Interviewer: A loop tyrosine, with an arginine on either side, marks this site on the thiamine biosynthesis protein ThiS from Clostridia.

The target is: MEVTIRATGIVRDYFPPGQDRITVRLDRPLTVKEILVEKLGINPDVLMAVLVDGRYRSRDYVLAGGEEITLVPPLGGG

The starting minibinder, of 84 residues, is: HVEEMMRRIAQAYRDYLEDPAALERALAELQRDVSGRLARQLYRRLSEFVRANPDEMGEGSPLAHFVFRVMSQLSQIMDEKAGQ

Structure prediction before any mutation:
């Protein structure tokens, strides 16, 4: 099972160069927090929000596979 | 101007409460009409709104859903138009 994760702004720095979208494999259902920390090394507290299939969800939301996740960056600069 | 666009966003939210398709229309309008500089200003204003209204931004809130979808679009605009 897999999920797709999208990022913009400074959050893109956690992705390979030139990429704003990655696919992450799940061996089991994981929460949003677990995927961010364990698979991406992202501290969830730096994000403004997380969207799952276009819907605002908490970091405790359980992902089952097939979801598209969008990471809303913190307020940067300015 | 930032204030005019903030009013349009507020109206789009009210429309969204009556018609779910209003969100996607608002996002398309932002993508079409908003420069990178304006997107950054709007993103800041919405971020300040989120911080000032934590009780309104709970999971399941239509306001939170709308606001974070708009902010995500603005962040994408800033990426696409960076350096302009």
């Amino acid at each position: 099972m897999e999920v797709t994760i999208r990022a913009t702004g400074i959050v893109r720095d956690y992705f390979p160069p030139g990429q704003d979208r990655i696919t992450v494999r799940l061996d089991r259902p994981l929460t949003v927090k677990e995927i961010l920390v364990e698979k991406l090394g992202i501290n969830p507290d730096v994000l403004m929000a997380v969207l799952v299939d276009g819907r605002y969800r908490s970091r405790d939301y359980v992902l089952a596979g097939g979801e598209e996740i969008t990471l809303v960056p913190p307020l940067g600069g300015g | 101007h930032v204030e005019e666009m903030m009013r349009r966003i507020a109206q789009a939210y009210r429309d969204y409460l009556e018609d779910p398709a209003a969100l996607e229309r608002a996002l398309a309008e932002l993508q079409r009409d908003v420069s990178g500089r304006l997107a950054r200003q709007l993103y800041r204003r919405l971020s300040e709104f989120v911080r000032a209204n934590p009780d309104e931004m709970g999971e399941g809130s239509p306001l939170a859903h709308f606001v974070f979808r708009v902010m995500s679009q603005l962040s994408q605009i800033m990426d696409e138009k960076a350096g302009q």

What are the verdicts based on?

Designer: Every verdict on binding, like every structure, is computed rather than measured. Each trial edits the incumbent, the best binder so far.

Interviewer: What comes of threonine in place of both Phe68 and Asp79?

Designer: On the binder's fourth helix, Phe68 rests against target Met48, Ala49 and Tyr56. Asp79 touches target Thr8, hydrogen-bonds to Gly9's backbone and forms a salt bridge with Arg12. Computed binding goes down sharply. No reliable pose emerges, plausibly because threonine replaces neither ring nor charge.

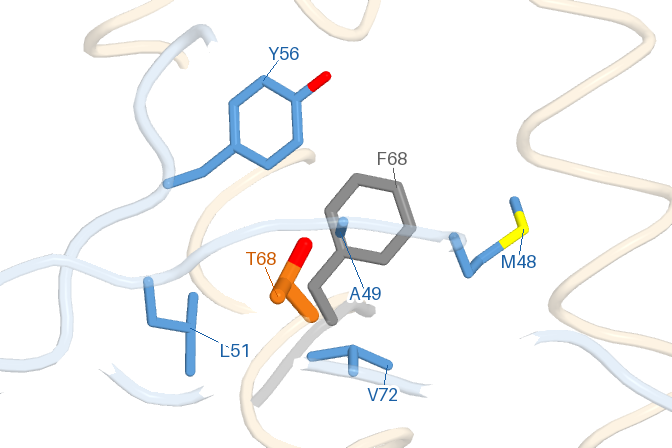
Threonine (orange) in place of Phe68 (gray), with target Met48, Ala49 and Tyr56 (blue). In every panel, a dashed line is a polar contact in that particular model; the text goes by what most predictions agree on, which may be fewer bonds.

Interviewer: Serine in place of Arg44, and histidine in place of Ser72?

Designer: Arg44 touches target Leu75, while Ser72 grazes target Leu51, Thr70 and Val72. The pair is computed to be unfavorable. Histidine meets Thr70, apparently too little to offset losing Arg44's contact and binder Met57's backbone hydrogen bond to target Tyr56.

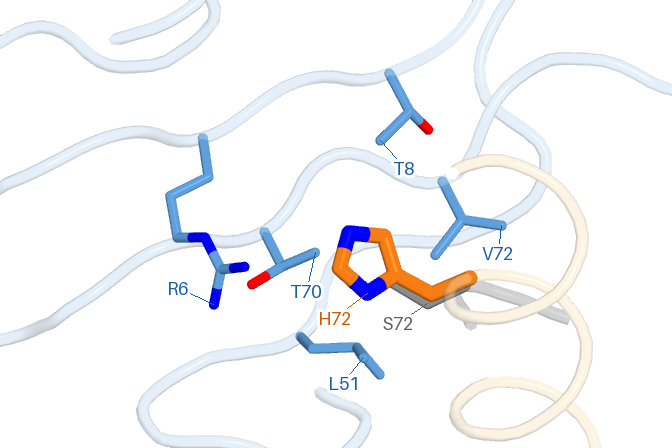
Histidine in place of Ser72, with target Leu51, Thr70 and Val72.

Interviewer: Proline in place of Glu59, with glutamate in place of Arg69?

Designer: Glu59, in a loop, touches target Arg57 and hydrogen-bonds to Ser58; Arg69 meets target Gly54. This is predicted to be severely damaging. The binder's placement becomes uncertain, perhaps through loop stiffening or altered charges.

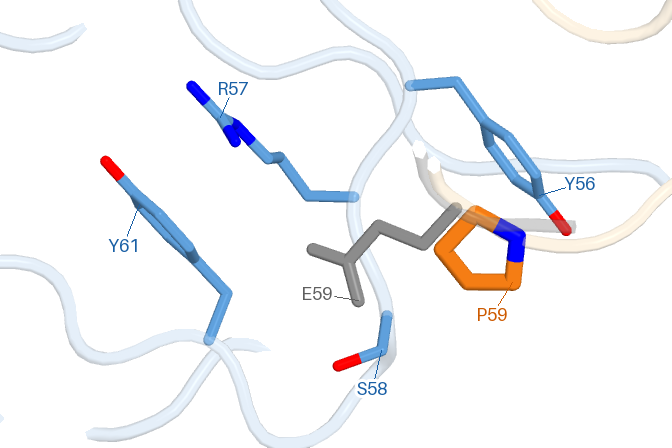
Proline in place of Glu59, with target Arg57 and Ser58.

Interviewer: Aspartate in place of both Gly58 and Gly60?

Designer: Of these loop glycines, only Gly58 brushes the target, at Tyr56. The edits are predicted to be tolerated, without gain, so the incumbent stays. Neither aspartate finds a new partner, and binder Met57 loses its hydrogen bond.

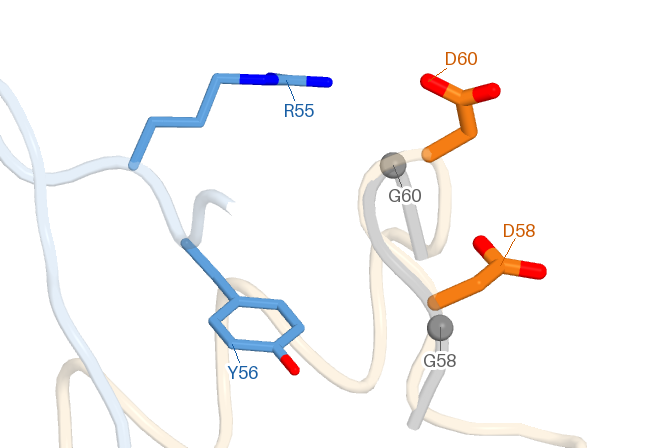
Aspartates in place of Gly58 and Gly60, with target Arg55 and Tyr56.

Interviewer: What about asparagine in place of Arg44 and histidine in place of Asp79?

Designer: Arg44 leans on target Leu75, and Asp79 pairs with target Arg12. Computed binding goes far down. There is no dependable pose; removing the acid facing Arg12 may contribute.

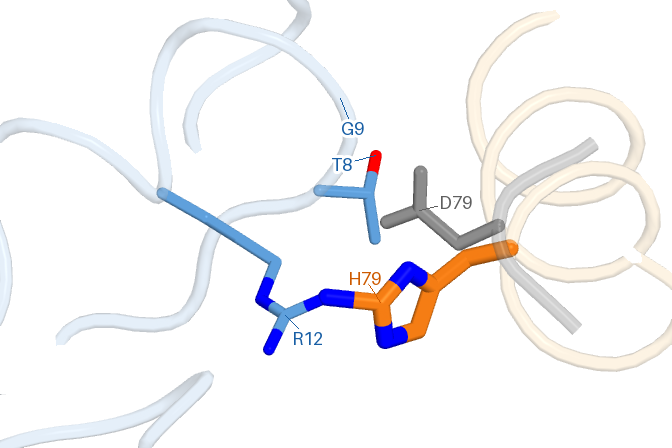
Histidine in place of Asp79, with target Thr8, Gly9 and Arg12.

Interviewer: Phenylalanine in place of Ala64, and leucine in place of Asp79?

Designer: Ala64 sits against target Tyr56, Asp79 against target Thr8, Gly9 and Arg12. The combination is computed to be strongly unfavorable. The pose is unresolved, but phenylalanine could crowd Tyr56, and leucine's side chain cannot hydrogen-bond.

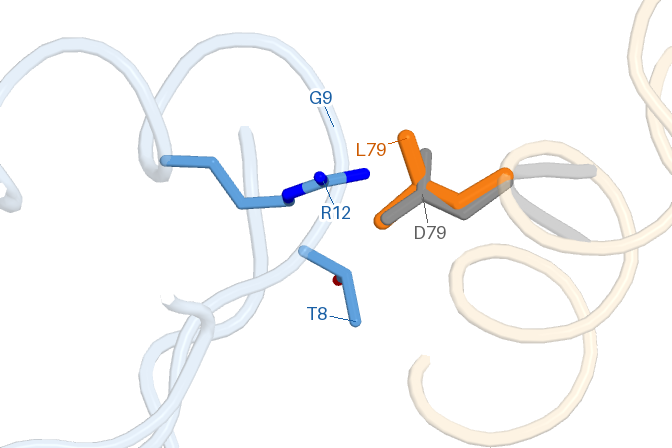
Leucine in place of Asp79, overlaid on the earlier pose, with target Thr8, Gly9 and Arg12.

Interviewer: Phenylalanine in place of Gly58, plus tryptophan in place of Glu59?

Designer: Gly58 skims target Tyr56; Glu59 engages target Arg57 and Ser58. Computed binding goes down. Phenylalanine adds no real contact, while tryptophan covers Arg57 and Ser58 without hydrogen-bonding. Binder Met57's bond also disappears, so bulk seems a poor exchange for polar contacts.

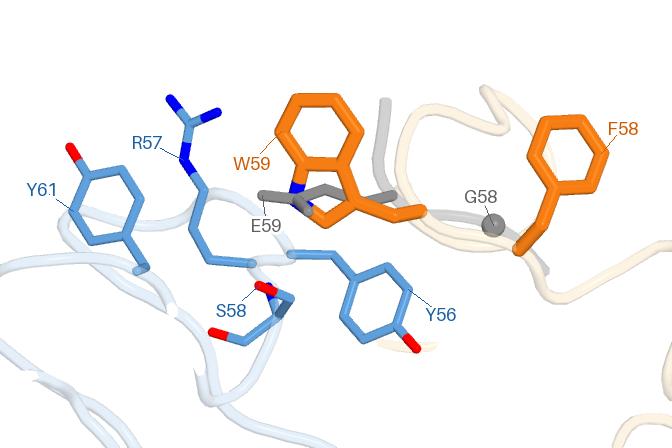
Phenylalanine in place of Gly58 and tryptophan in place of Glu59, with target Tyr56, Arg57 and Ser58.

Interviewer: Tyrosine in place of Glu59, and tryptophan in place of Asp79?

Designer: These acids meet target Arg57 and Arg12, respectively. Replacing them is predicted to be damaging. No trustworthy pose results, possibly because neutral rings cannot complement those positive charges.

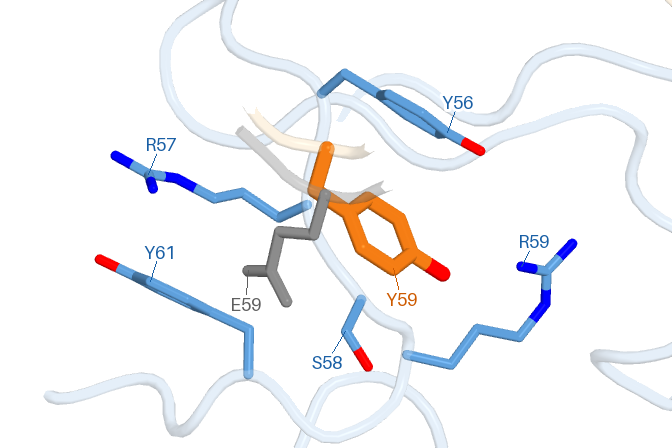
Tyrosine in place of Glu59, with target Arg57 and Ser58.

Interviewer: How about leucine in place of Tyr43 and alanine in place of Glu59?

Designer: Tyr43, on the third helix, hydrogen-bonds to target Pro73's backbone and touches Leu75; Glu59 bonds to target Ser58. Computed binding goes down steeply. The binder has no clear placement, perhaps because neither replacement can supply those bonds.

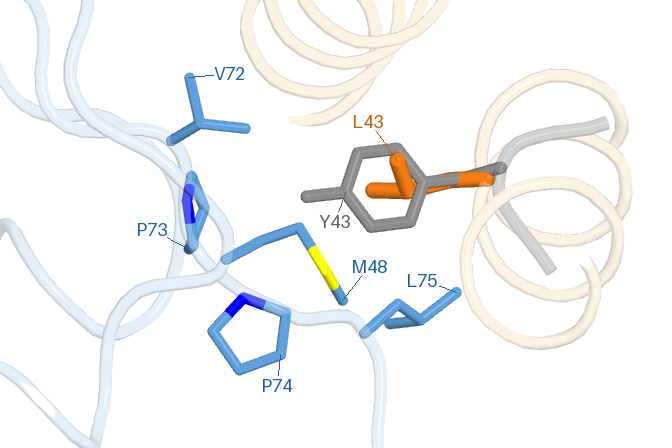
Leucine in place of Tyr43, with target Pro73 and Leu75.

Interviewer: Arginine in place of Ser75, with glutamate in place of Gln76?

Designer: Ser75 hydrogen-bonds to target Thr8 and touches Pro73; Gln76 hardly reaches target Arg6 and Thr8. This is computed to be highly unfavorable. The pose is uncertain, and arginine may be too large for serine's space.

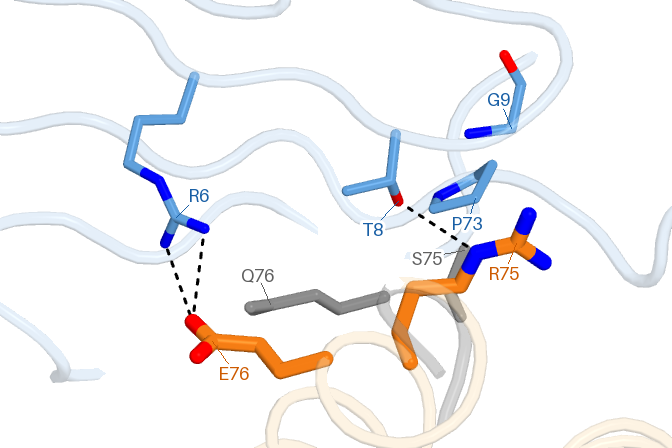
Arginine in place of Ser75 and glutamate in place of Gln76, with target Arg6, Thr8 and Pro73.

Interviewer: Threonine in place of Ser47, and aspartate in place of Ser72?

Designer: Ser47 contacts target Leu75; Ser72 lies loosely by target Leu51, Thr70 and Val72. Computed binding goes up, making this the incumbent. Thr47 settles against target Met48, and Asp72 forms a salt bridge with target Arg6. The added methyl, the charge pair or both could explain it.

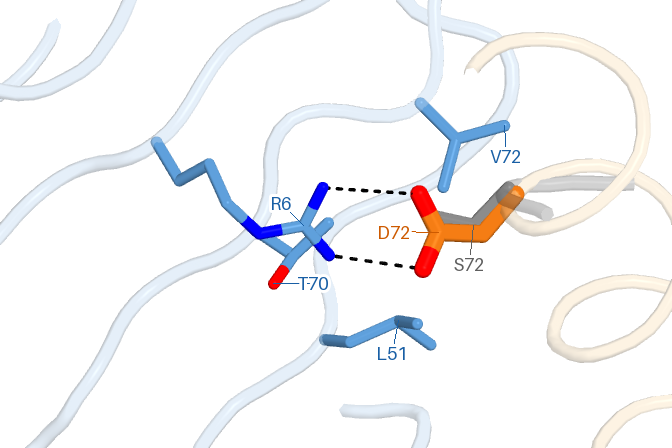
Aspartate in place of Ser72, with target Arg6, Leu51, Thr70 and Val72.

Interviewer: Glutamate in place of Leu38, and glutamine in place of His65?

Designer: Leu38 has no lasting target contact; His65 now touches and hydrogen-bonds to target Arg55. The pair is predicted to be advantageous, and both carry forward. Gln65 stays against Arg55 and bonds to the backbones of target Gly54 and Tyr56. Its amide, both donor and acceptor, probably suits that loop, though Glu38 may contribute.

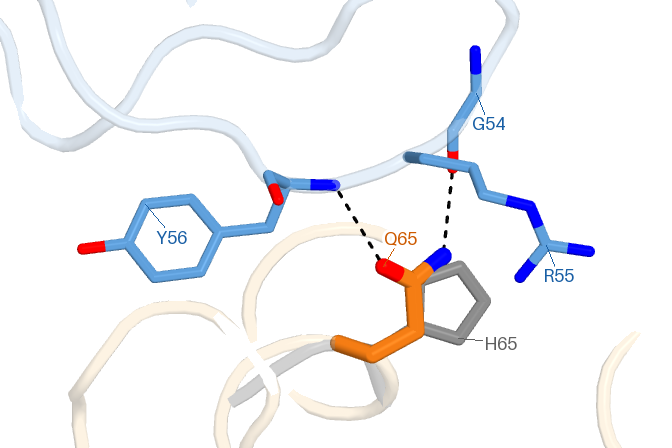
Glutamine in place of His65, with target Gly54, Arg55 and Tyr56.

Interviewer: Serine in place of Gln65, with asparagine in place of Asp79?

Designer: Gln65 holds those backbone bonds, and Asp79 the bridge to target Arg12. Computed binding goes down heavily. Serine retains only the Tyr56 bond, and asparagine merely hydrogen-bonds to Arg12. Contacts shift elsewhere too, but shorter reach and lost charge are likely causes.

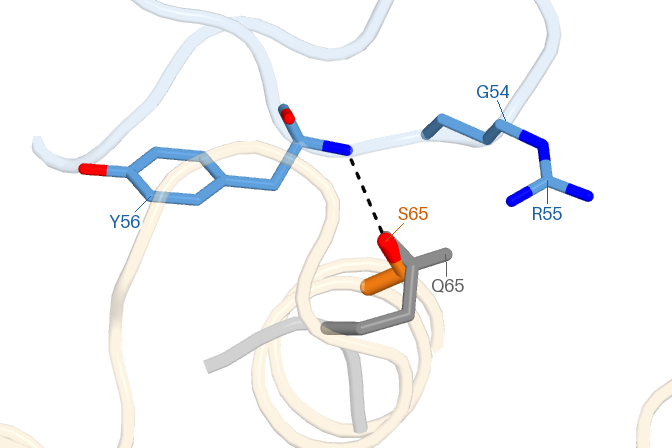
Serine in place of Gln65, with target Gly54, Arg55 and Tyr56.

Interviewer: Valine in place of Thr47, and tyrosine in place of Phe68?

Designer: Both touch target Met48, with Phe68 also covering Ala49 and Tyr56. Computed binding is essentially unchanged, and the incumbent stays. Those contacts persist, presumably because the shapes are similar. The binder gains contact with target Gly76, while its Arg44 leaves target Leu75.

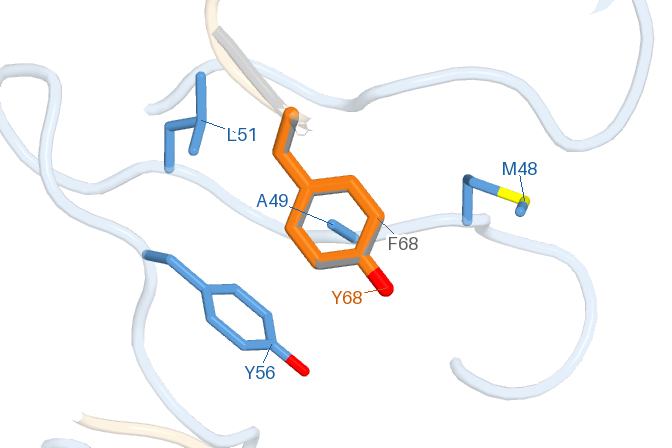
Tyrosine in place of Phe68, with target Met48, Ala49 and Tyr56.

Interviewer: What of valine in place of Tyr43 and glutamine in place of Glu59?

Designer: Tyr43 bonds to target Pro73's backbone, and Glu59 to target Ser58's. The edits are predicted to be very damaging. Valine touches only target Leu75, and glutamine just skims target Tyr56 and Ser58, suggesting the lost bonds and packing matter.

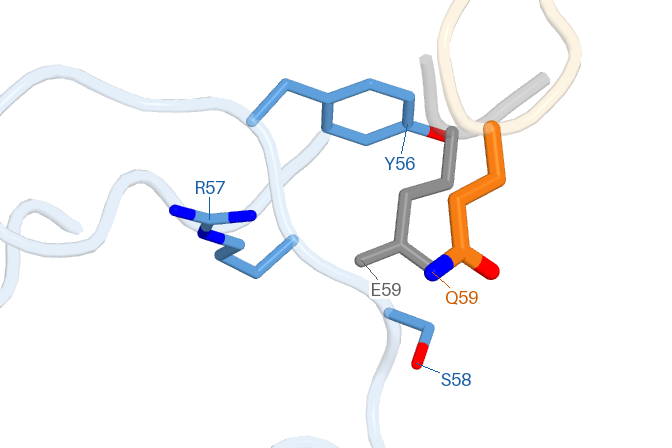
Glutamine in place of Glu59, with target Tyr56, Arg57 and Ser58.

Interviewer: Lysine in place of Phe68, and methionine in place of Arg69?

Designer: Phe68 covers target Met48, Ala49 and Tyr56; Arg69 adjoins target Gly54. Computed binding goes far down. No convincing pose remains, and burying lysine's charge on that nonpolar patch would probably be costly.

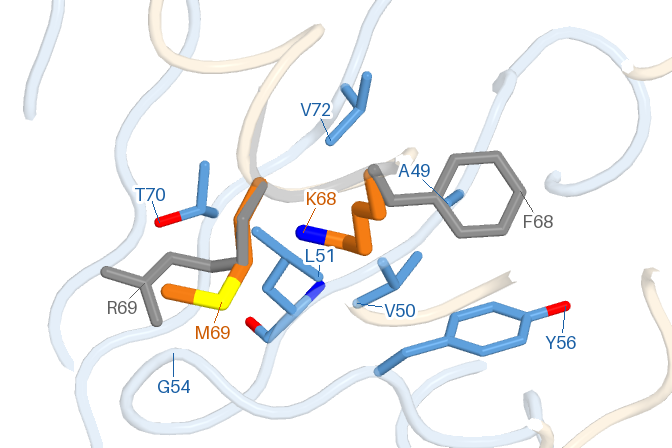
Lysine in place of Phe68 and methionine in place of Arg69, overlaid on the earlier pose, with target Ala49, Gly54 and Tyr56.

Interviewer: Phenylalanine in place of Gln65, with serine in place of Asp72?

Designer: Gln65 bonds to target Gly54 and Tyr56; Asp72 pairs with target Arg6. This is computed to be strongly unfavorable. Phenylalanine lies against target Leu51 and Gly54, serine grazes target Thr8 and Thr70, and other contacts rearrange. The new packing apparently cannot repay the lost polar bonds.

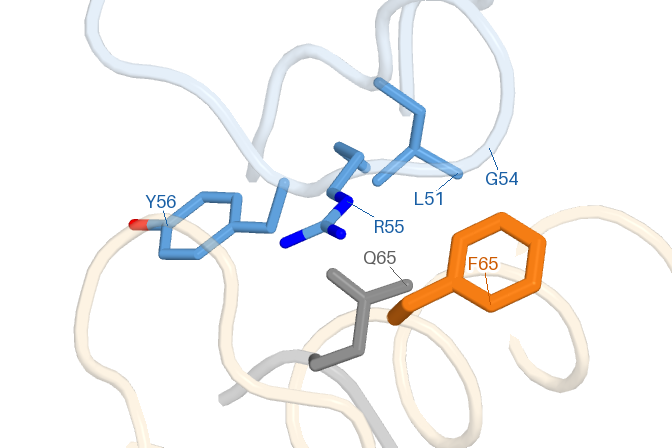
Phenylalanine in place of Gln65, with target Leu51, Gly54 and Tyr56.

Interviewer: Tyrosine in place of Phe68, and valine in place of Ser75?

Designer: Phe68 occupies the patch around target Met48; Ser75 bonds to target Thr8. Computed binding goes down sharply. Both replacements keep their packing, but the Thr8 bond vanishes, as does binder Asp79's bond to target Gly9. Since tyrosine is tolerated alongside Val47, Val75 is the likelier cause.

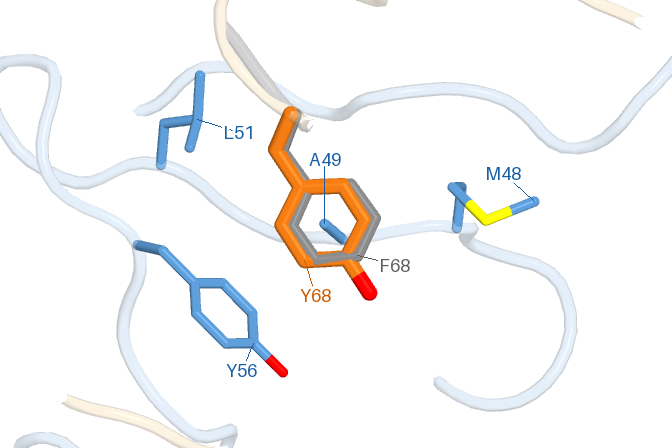
Tyrosine in place of Phe68, with target Met48, Ala49, Leu51 and Tyr56.

Interviewer: Valine in place of Glu29, and arginine in place of Lys81?

Designer: Neither Glu29, on the second helix, nor Lys81, near the binder's end, steadily touches the target. The pair is predicted to be advantageous and is kept. The replacements make no stable contact either, so contacts leave this gain unexplained.

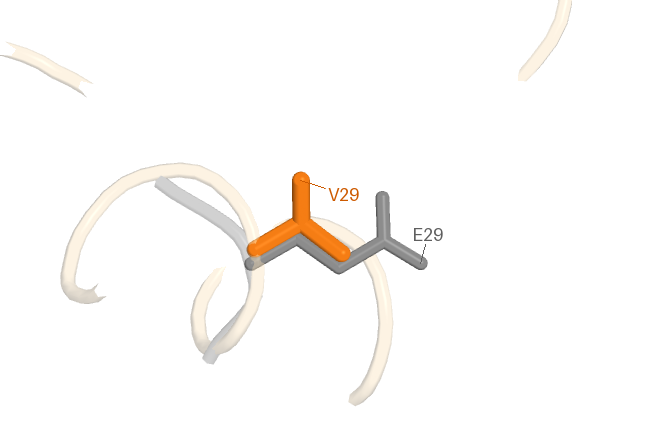
Valine in place of Glu29, with no target residue near enough to draw.

Interviewer: Which design is best overall?

Designer: This last incumbent, whose computed binding is far above the start's. It carries Val29, Glu38, Thr47, Gln65, Asp72 and Arg81.

Its sequence is: HVEEMMRRIAQAYRDYLEDPAALERALAVLQRDVSGREARQLYRRLTEFVRANPDEMGEGSPLAQFVFRVMDQLSQIMDERAGQ

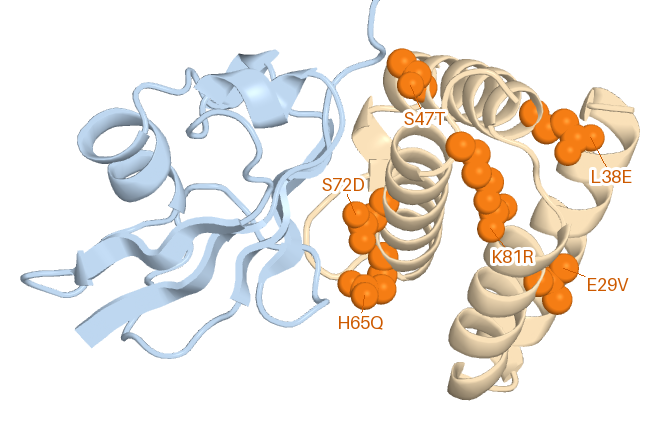
The final complex, with the target pale blue, the binder pale orange and the changed side chains as orange spheres.

Interviewer: So what does this target want from a binder?

Designer: The predictions favor a nonpolar center: an aromatic ring at binder position 68 over target Met48, Ala49 and Tyr56, supported by binder Thr47, Val50, Ala64 and Met71. Around it, they favor acids at binder positions 72 and 79 for target Arg6 and Arg12, and glutamate at 59 for target Arg57 and Ser58. Hydrogen bonds complete the rim, from binder Gln65 to the backbones of target Gly54 and Tyr56, binder Tyr43 to target Pro73's backbone, and binder Ser75 to target Thr8.

They disfavor removing those acids, putting a small or charged residue at 68, enlarging 75, and trading hydrogen bonds for bulk. Because the edits come in pairs, each single-position preference remains an inference.